# Refining a helical minibinder against a DUF3127 domain-containing protein

The target is a DUF3127 domain-containing protein, possibly a single domain of it: MEVIGKVKLIGEVQAFGANGFRKRELVVTTDDQYPQMIMIEFVQDKCDLLNGYAVGQDVKVAINLRGREWISPQGDTKYFNSVQGWRIESLAQSGAQGENLPPVDQFQPASDISNEEPDDLPF

The starting design is an 88-residue minibinder: SSPAERVREALGRAMDRIIEAAKRRRLSERKRERVEERMADLWKSIRRLISEIKAADPGDRKKIASIVRKAMAMIRQDEAEILRIINQ

The predicted pose of the binder on its target:
């Protein structure tokens, strides 16, 4: 399963725990009629796959869509989803780079990062 | 410390135990990927529950305690499962 689009944000590596569980967030704006801002998580050594990419690049990101159901002892059900990235590659020859980029005044740079995570704690 | 901090610290200790166990076993690439995927799942789930703790009315101590209990149980259950994968 893949996400194709333009890099909107590349997060910093976040680590927590004494042994340094590492995570890095990528946001890709999809090349749809109604664009979606898809947050993709890279963990541990895969954090380094994002080195050398920049905001505005056209990319293809291989992902695993993961989900779990958790049922509390009281019977309450919660669903957790995550989009986990395991490969990224540049689309130097993609039509997305040529077809979906009139001088891109409709895509803002990553100016609204702070709005996406009111719950994003410093971990 | 606050309830959110207690949960975050428990998650950190669990992740540390998982990483140490994985280092001792020299996992195959496939098993390492399974472990990392499940660690990411746990992390995301607990981050959501911490968000719920922070959104709760601070005076509603029973609700906050219930969420903390759920988070701690999830941490224990997931750690045990991940350690089982590491050790199989």
């Amino acid at each position: 399963m893949e996400v194709i689009g333009k890099v909107k944000l590349i997060g910093e590596v976040q680590a927590f725990g004494a042994n340094g569980f590492r995570k890095r967030e990528l946001v890709v704006t999809t090349d749809d009629q109604y664009p979606q801002m898809i947050m993709i998580e890279f963990v541990q050594d895969k954090c380094d796959l994002l080195n050398g990419y920049a905001v505005g690049q056209d990319v293809k990101v291989a992902i695993n869509l993961r989900g779990r159901e958790w049922i509390s002892p009281q019977g309450d059900t919660k669903y957790f989803n995550s989009v986990q990235g395991w490969r990224i590659e540049s689309l130097a020859q993609s039509g997305a780079q040529g077809e979906n980029l009139p001088p891109v005044d409709q895509f803002q740079p990553a100016s609204d990062i702070s709005n996406e995570e009111p719950d994003d704690l410093p971990f | 410390s606050s309830p959110a901090e207690r949960v975050r610290e428990a998650l950190g200790r669990a992740m540390d135990r998982i990483i140490e166990a994985a280092k001792r076993r020299r996992l195959s690439e496939r098993k390492r990927e399974r472990v990392e995927e499940r660690m990411a799942d746990l992390w995301k789930s607990i981050r959501r529950l911490i968000s719920e703790i922070k959104a709760a009315d601070p005076g509603d101590r029973k609700k906050i305690a219930s969420i903390v209990r759920k988070a701690m149980a999830m941490i224990r259950q997931d750690e045990a499962e991940i350690l089982r994968i590491i050790n199989q």

All structures and effects on binding described here are computed, not measured in a laboratory.

The binder lays three helices across a site made mostly of strands. Helix 1 meets the target from Phe16 to Phe21 and touches its terminal Phe123. Helix 2 crosses the target's Glu41, Arg66 and Phe80, while helix 3 reaches its Arg68 and Trp70. Each trial is compared with the parent, the best design so far.

## Trial 1: E37N/S45W

Binder Glu37 forms a salt bridge with target Arg66, and binder Ser45 rests against target Phe80. The prediction for E37N/S45W is essentially unaltered binding, so the parent stays.

Asn37 touches target Arg66 without pairing charges, Trp45 still meets target Phe80, and the binder shifts. The two effects may be small or may cancel.

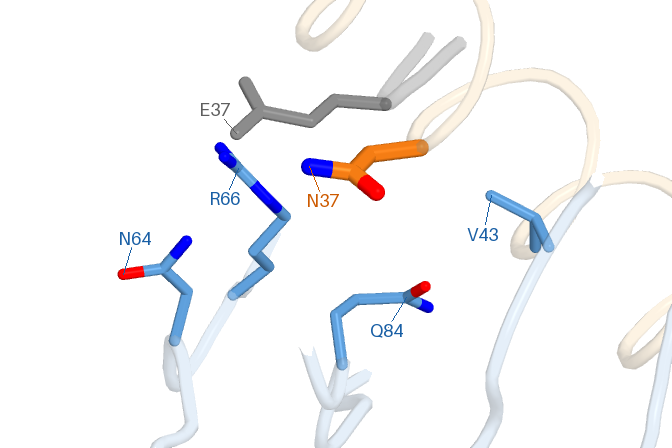
E37N, with the old side chain gray, the new one orange, and target Val43, Asn64, Arg66 and Gln84 blue. The close-ups each come from a single predicted structure, whose polar contacts are dashed; some don't hold up in repeat predictions, and the text doesn't count them.

## Trial 2: R47M

Binder Arg47 pairs with target Glu25, Glu117 and Asp120 but sits near the target's positive Lys23. The variant's predicted affinity stays level with the parent's, and it is set aside.

Met47 lies against target Phe16, while binder Arg8 and Ile50 lose target Phe123. New packing and reduced repulsion may just offset the lost contacts.

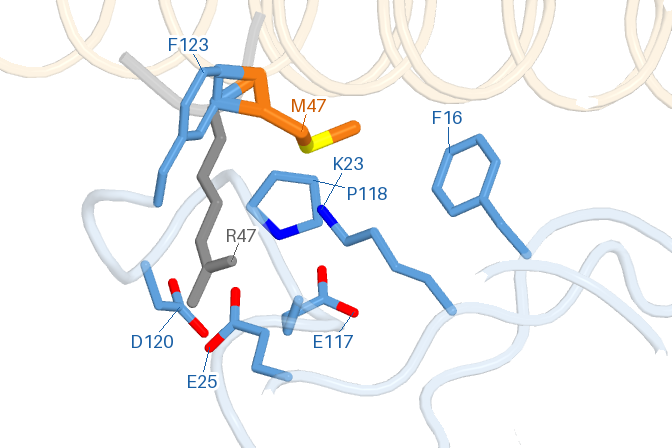
R47M with target Phe16, Lys23, Glu25, Glu117 and Asp120.

## Trial 3: K70D

In helix 3, Lys70 leans on target Trp70 and pairs with target Asp76. The computed outcome is a large gain in binding, and K70D is carried forward.

Asp70 only grazes the target, but binder Ala73 now reaches target Trp70. Replacing a long, positive side chain near target Lys78 with a short, negative one plausibly lets the helix settle better.

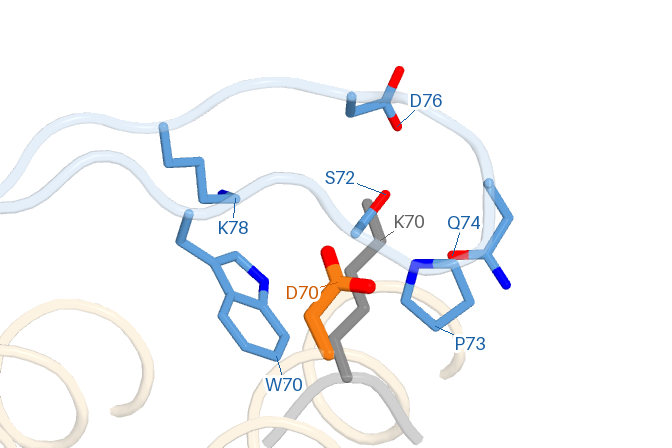
K70D with target Trp70, Asp76 and Lys78.

## Trial 4: A73R/M74Q

Binder Ala73 touches target Trp70 and Pro73, and binder Met74 spans target Trp70 and Phe80. The new sequence is predicted to bind far more loosely and is dropped.

It cannot be placed reliably on the target, so its contacts are unknown. Crowding by arginine or loss of methionine's hydrophobic packing could be responsible.

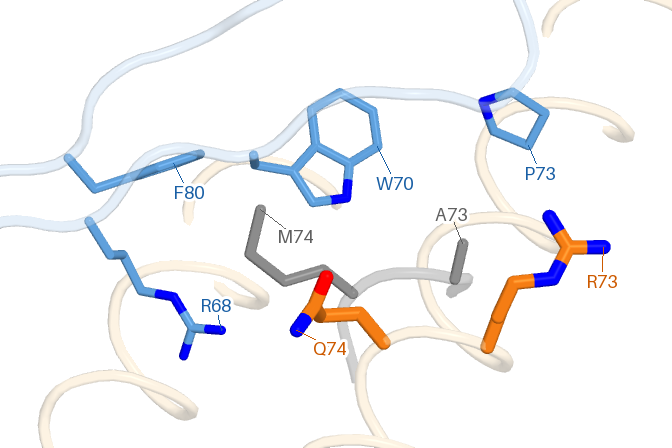
A73R/M74Q with target Arg68, Trp70, Pro73 and Phe80.

## Trial 5: R32K/D78E

Arg32 in helix 2 brushes target Asp45, while Asp78 in helix 3 pairs with target Arg68. With both substitutions, binding is expected to decrease sharply, and the parent stands.

Lys32 gains a salt bridge to target Asp45 and Glu78 keeps the one to target Arg68, so the contacts do not explain the loss.

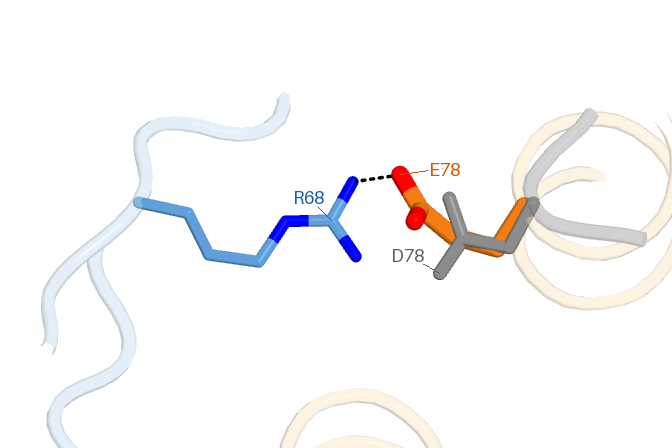
D78E with target Arg68.

## Trial 6: E36A/S45Y

Binder Glu36 contacts target Gln44 and pairs with target Lys46; binder Ser45 touches target Phe80. This variant is modelled as much looser than the parent and is discarded.

Ala36 scarcely reaches the target, Tyr45 adds contact with target Arg68, and binder Met15 loses target Phe21. Lost packing at binder position 36 or an awkward fit at 45 may contribute.

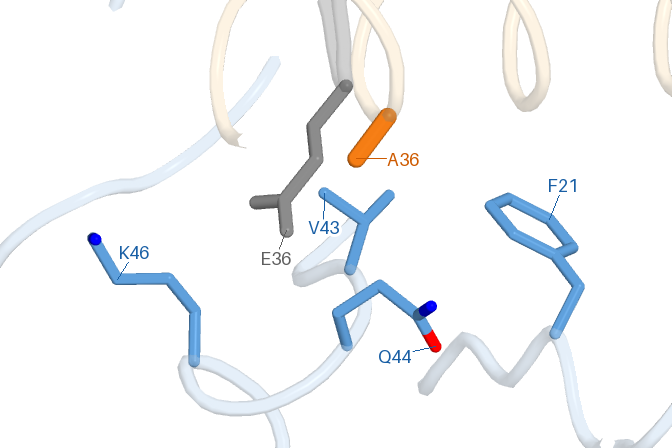
E36A with target Phe21, Val43, Gln44 and Lys46.

## Trial 7: E36I/W43V

Binder Glu36, beside target Gln44 and Lys46, now changes along with Trp43, which covers target Phe16, Phe21 and Lys23. The prediction is improved binding, and both substitutions enter the parent.

Ile36 gives up the salt bridge but reaches target Phe123. Binder Val43 retains target Phe16 and Phe21, and binder Met15 and Arg47 gain target Phe16. Branched hydrophobic side chains may fit these rings better, though neither substitution can be credited alone.

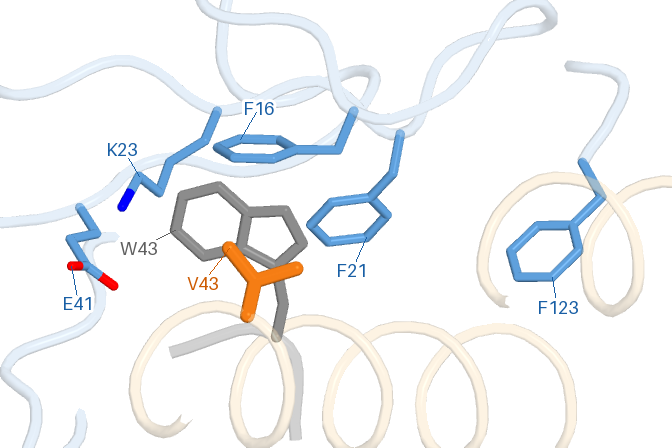
W43V with target Phe16, Phe21, Lys23 and Phe123.

## Trial 8: R48Q

Binder Arg48 hydrogen-bonds to the backbone of target Tyr79 and lies against target Phe80. Predicted affinity remains about level, so the parent is kept.

Gln48 loses the hydrogen bond but keeps the ring contact, suggesting that the bond adds little.

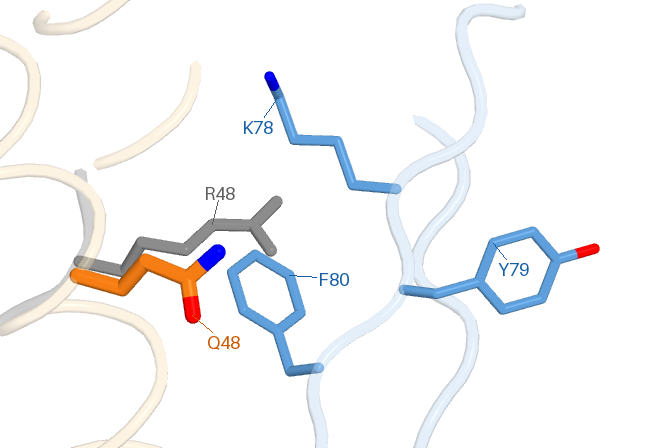
R48Q with target Lys78, Tyr79 and Phe80.

## Trial 9: K44S

Midway along helix 2, Lys44 forms a salt bridge with target Glu41 and touches target Ser82. The modelled outcome is a gain in binding, and K44S is retained.

Ser44 hydrogen-bonds to the same glutamate, and binder Arg8 gains target Ala15 and Phe16. A small hydroxyl side chain may satisfy the acid while letting the helices seat more snugly.

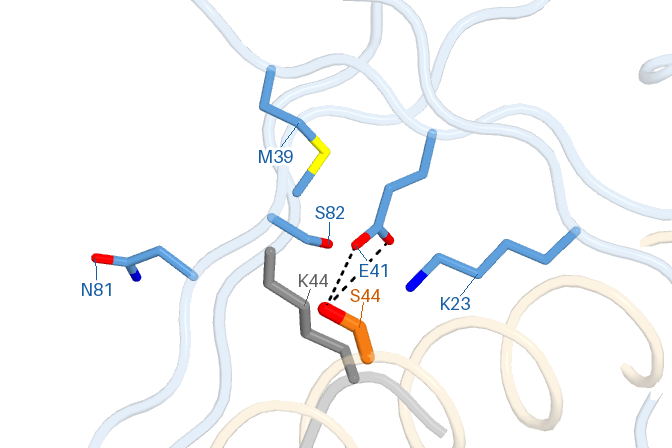
K44S with target Lys23, Glu41 and Ser82.

## Trial 10: I19F/D78W

Ile19 in helix 1 contacts target Asn19, Phe21 and Phe123; binder Asp78 pairs with target Arg68. This sequence is predicted to bind about as tightly as the parent and is not adopted.

Binder Phe19 keeps only target Asn19, while Trp78 rests on target Arg68 and Trp70. That packing may compensate for the lost salt bridge and lost contacts with target Phe123.

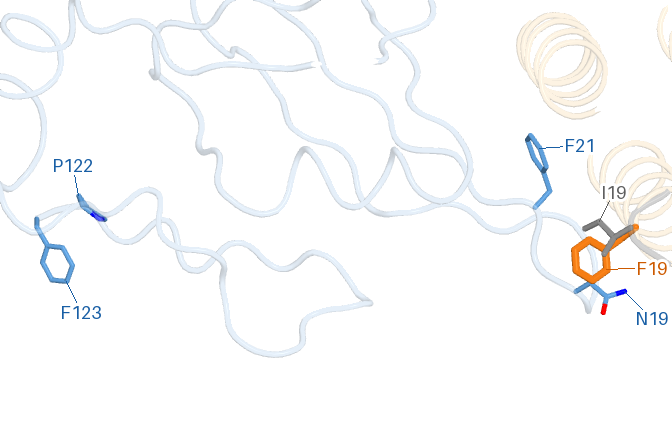
I19F with target Asn19, Phe21, Pro122 and Phe123.

## Trial 11: R47M

In the current parent, Arg47 still sits near target Lys23 but pairs only with target Glu25. With methionine here, binding is expected to increase, and R47M joins the parent.

Met47 again meets target Phe16. Arginine now has fewer salt bridges to surrender, which may explain why a previously neutral substitution helps. A substitution can be worth retesting once its surroundings change.

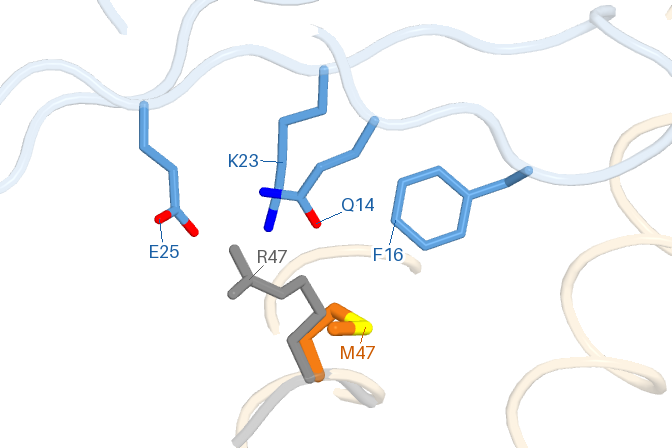
R47M with target Gln14, Phe16, Lys23 and Glu25.

## Trial 12: K23R

The binder's own Lys23, in helix 1, touches target Phe123. In predicted binding, K23R is practically indistinguishable from the parent, which stays.

Arg23 keeps that contact, so either long side chain seems adequate.

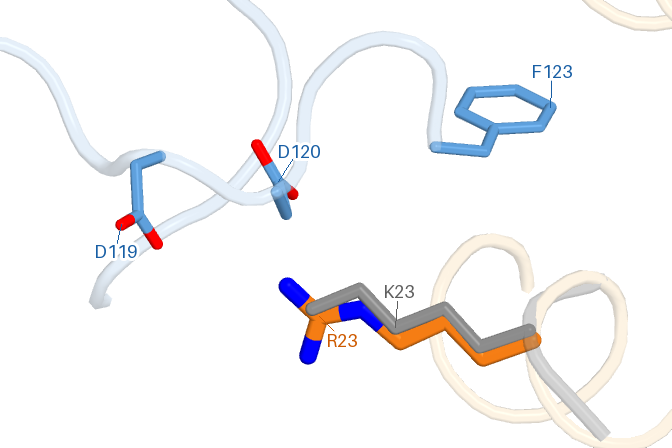
K23R with target Asp119, Asp120 and Phe123.

## Trial 13: D16Y

Binder Asp16 lies against target Gly17 and Ala18, hydrogen-bonding to the latter's backbone. Computed binding is little altered, and Asp16 remains.

Tyr16 touches target Ala18 without the hydrogen bond, suggesting that this loop contact is tolerant.

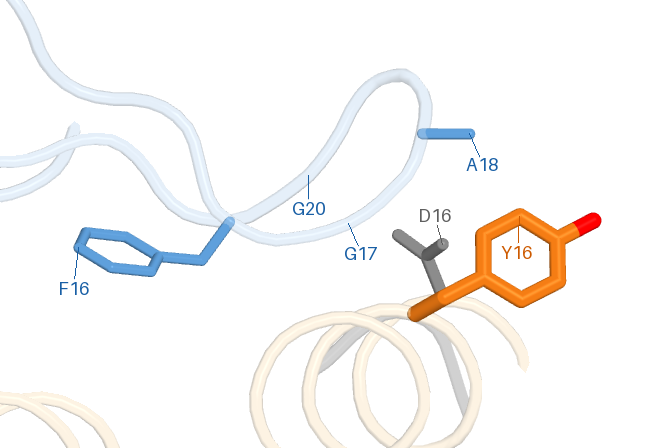
D16Y with target Phe16, Gly17, Ala18 and Gly20.

## Trial 14: R48I

Binder Arg48 still engages target Phe80 and the backbone of target Tyr79. The variant's modelled affinity roughly matches the parent's, so it is not carried forward.

Like glutamine, isoleucine keeps only the ring contact, which may be all this position needs.

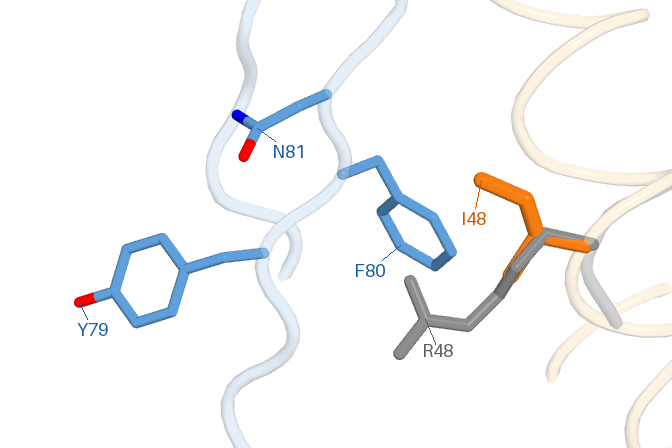
R48I with target Tyr79, Phe80 and Asn81.

## Trial 15: Q77E

Gln77 in helix 3 both touches and hydrogen-bonds to target Trp70. The predicted outcome is no real change in binding, leaving the parent in place.

Glu77 preserves the hydrogen bond, presumably because either side chain can accept one from the indole NH.

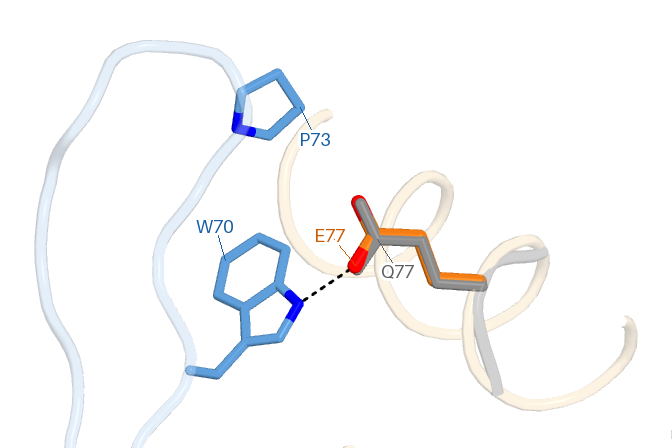
Q77E with target Trp70 and Pro73.

## Trial 16: E37D

Binder Glu37 pairs with target Arg66. The sequence containing E37D is expected to bind with similar tightness, and the parent is unchanged.

Asp37 maintains the salt bridge, so the shorter acid apparently reaches far enough.

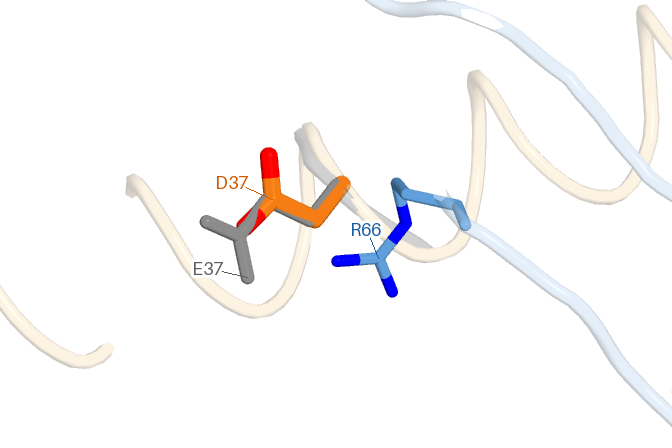
E37D with target Arg66.

## The resulting design

The best design carries E36I/W43V/K44S/R47M/K70D and is predicted to bind far better than the start: SSPAERVREALGRAMDRIIEAAKRRRLSERKRERVIERMADLVSSIMRLISEIKAADPGDRKKIASIVRDAMAMIRQDEAEILRIINQ

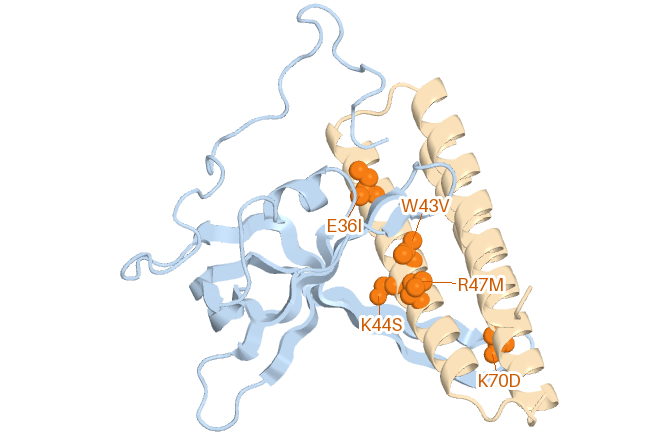
The final complex, with the target pale blue, the binder pale orange and side chains that differ from the start as orange spheres.

## What this target wants from a binder

The predictions favor hydrophobic cover for the target's aromatic rings. Binder Met15, Val43 and Met47 gather around target Phe16, while binder Ile19, Ile36 and Met39 meet target Phe21 or Phe123. Branched side chains at binder positions 36 and 43 are favored as a pair. Against target Trp70, helix 3 presents small Ala73, hydrophobic Met74 and a hydrogen-bond acceptor at 77.

Among polar contacts, the predictions prefer serine at binder position 44, facing target Glu41, and aspartate at 70, which pairs with target Lys78 in the final complex. Both replace salt-bridged lysines, so a salt bridge alone is no reason to keep a residue. Binder acids at 37, 41 and 78 face target Arg66 and Arg68, while binder positions 16, 23 and 48 tolerate the alternatives tried.

The combinations to avoid are A73R/M74Q, E36A/S45Y and the seemingly conservative R32K/D78E. Each is predicted to weaken binding greatly, although no single substitution is isolated as the cause.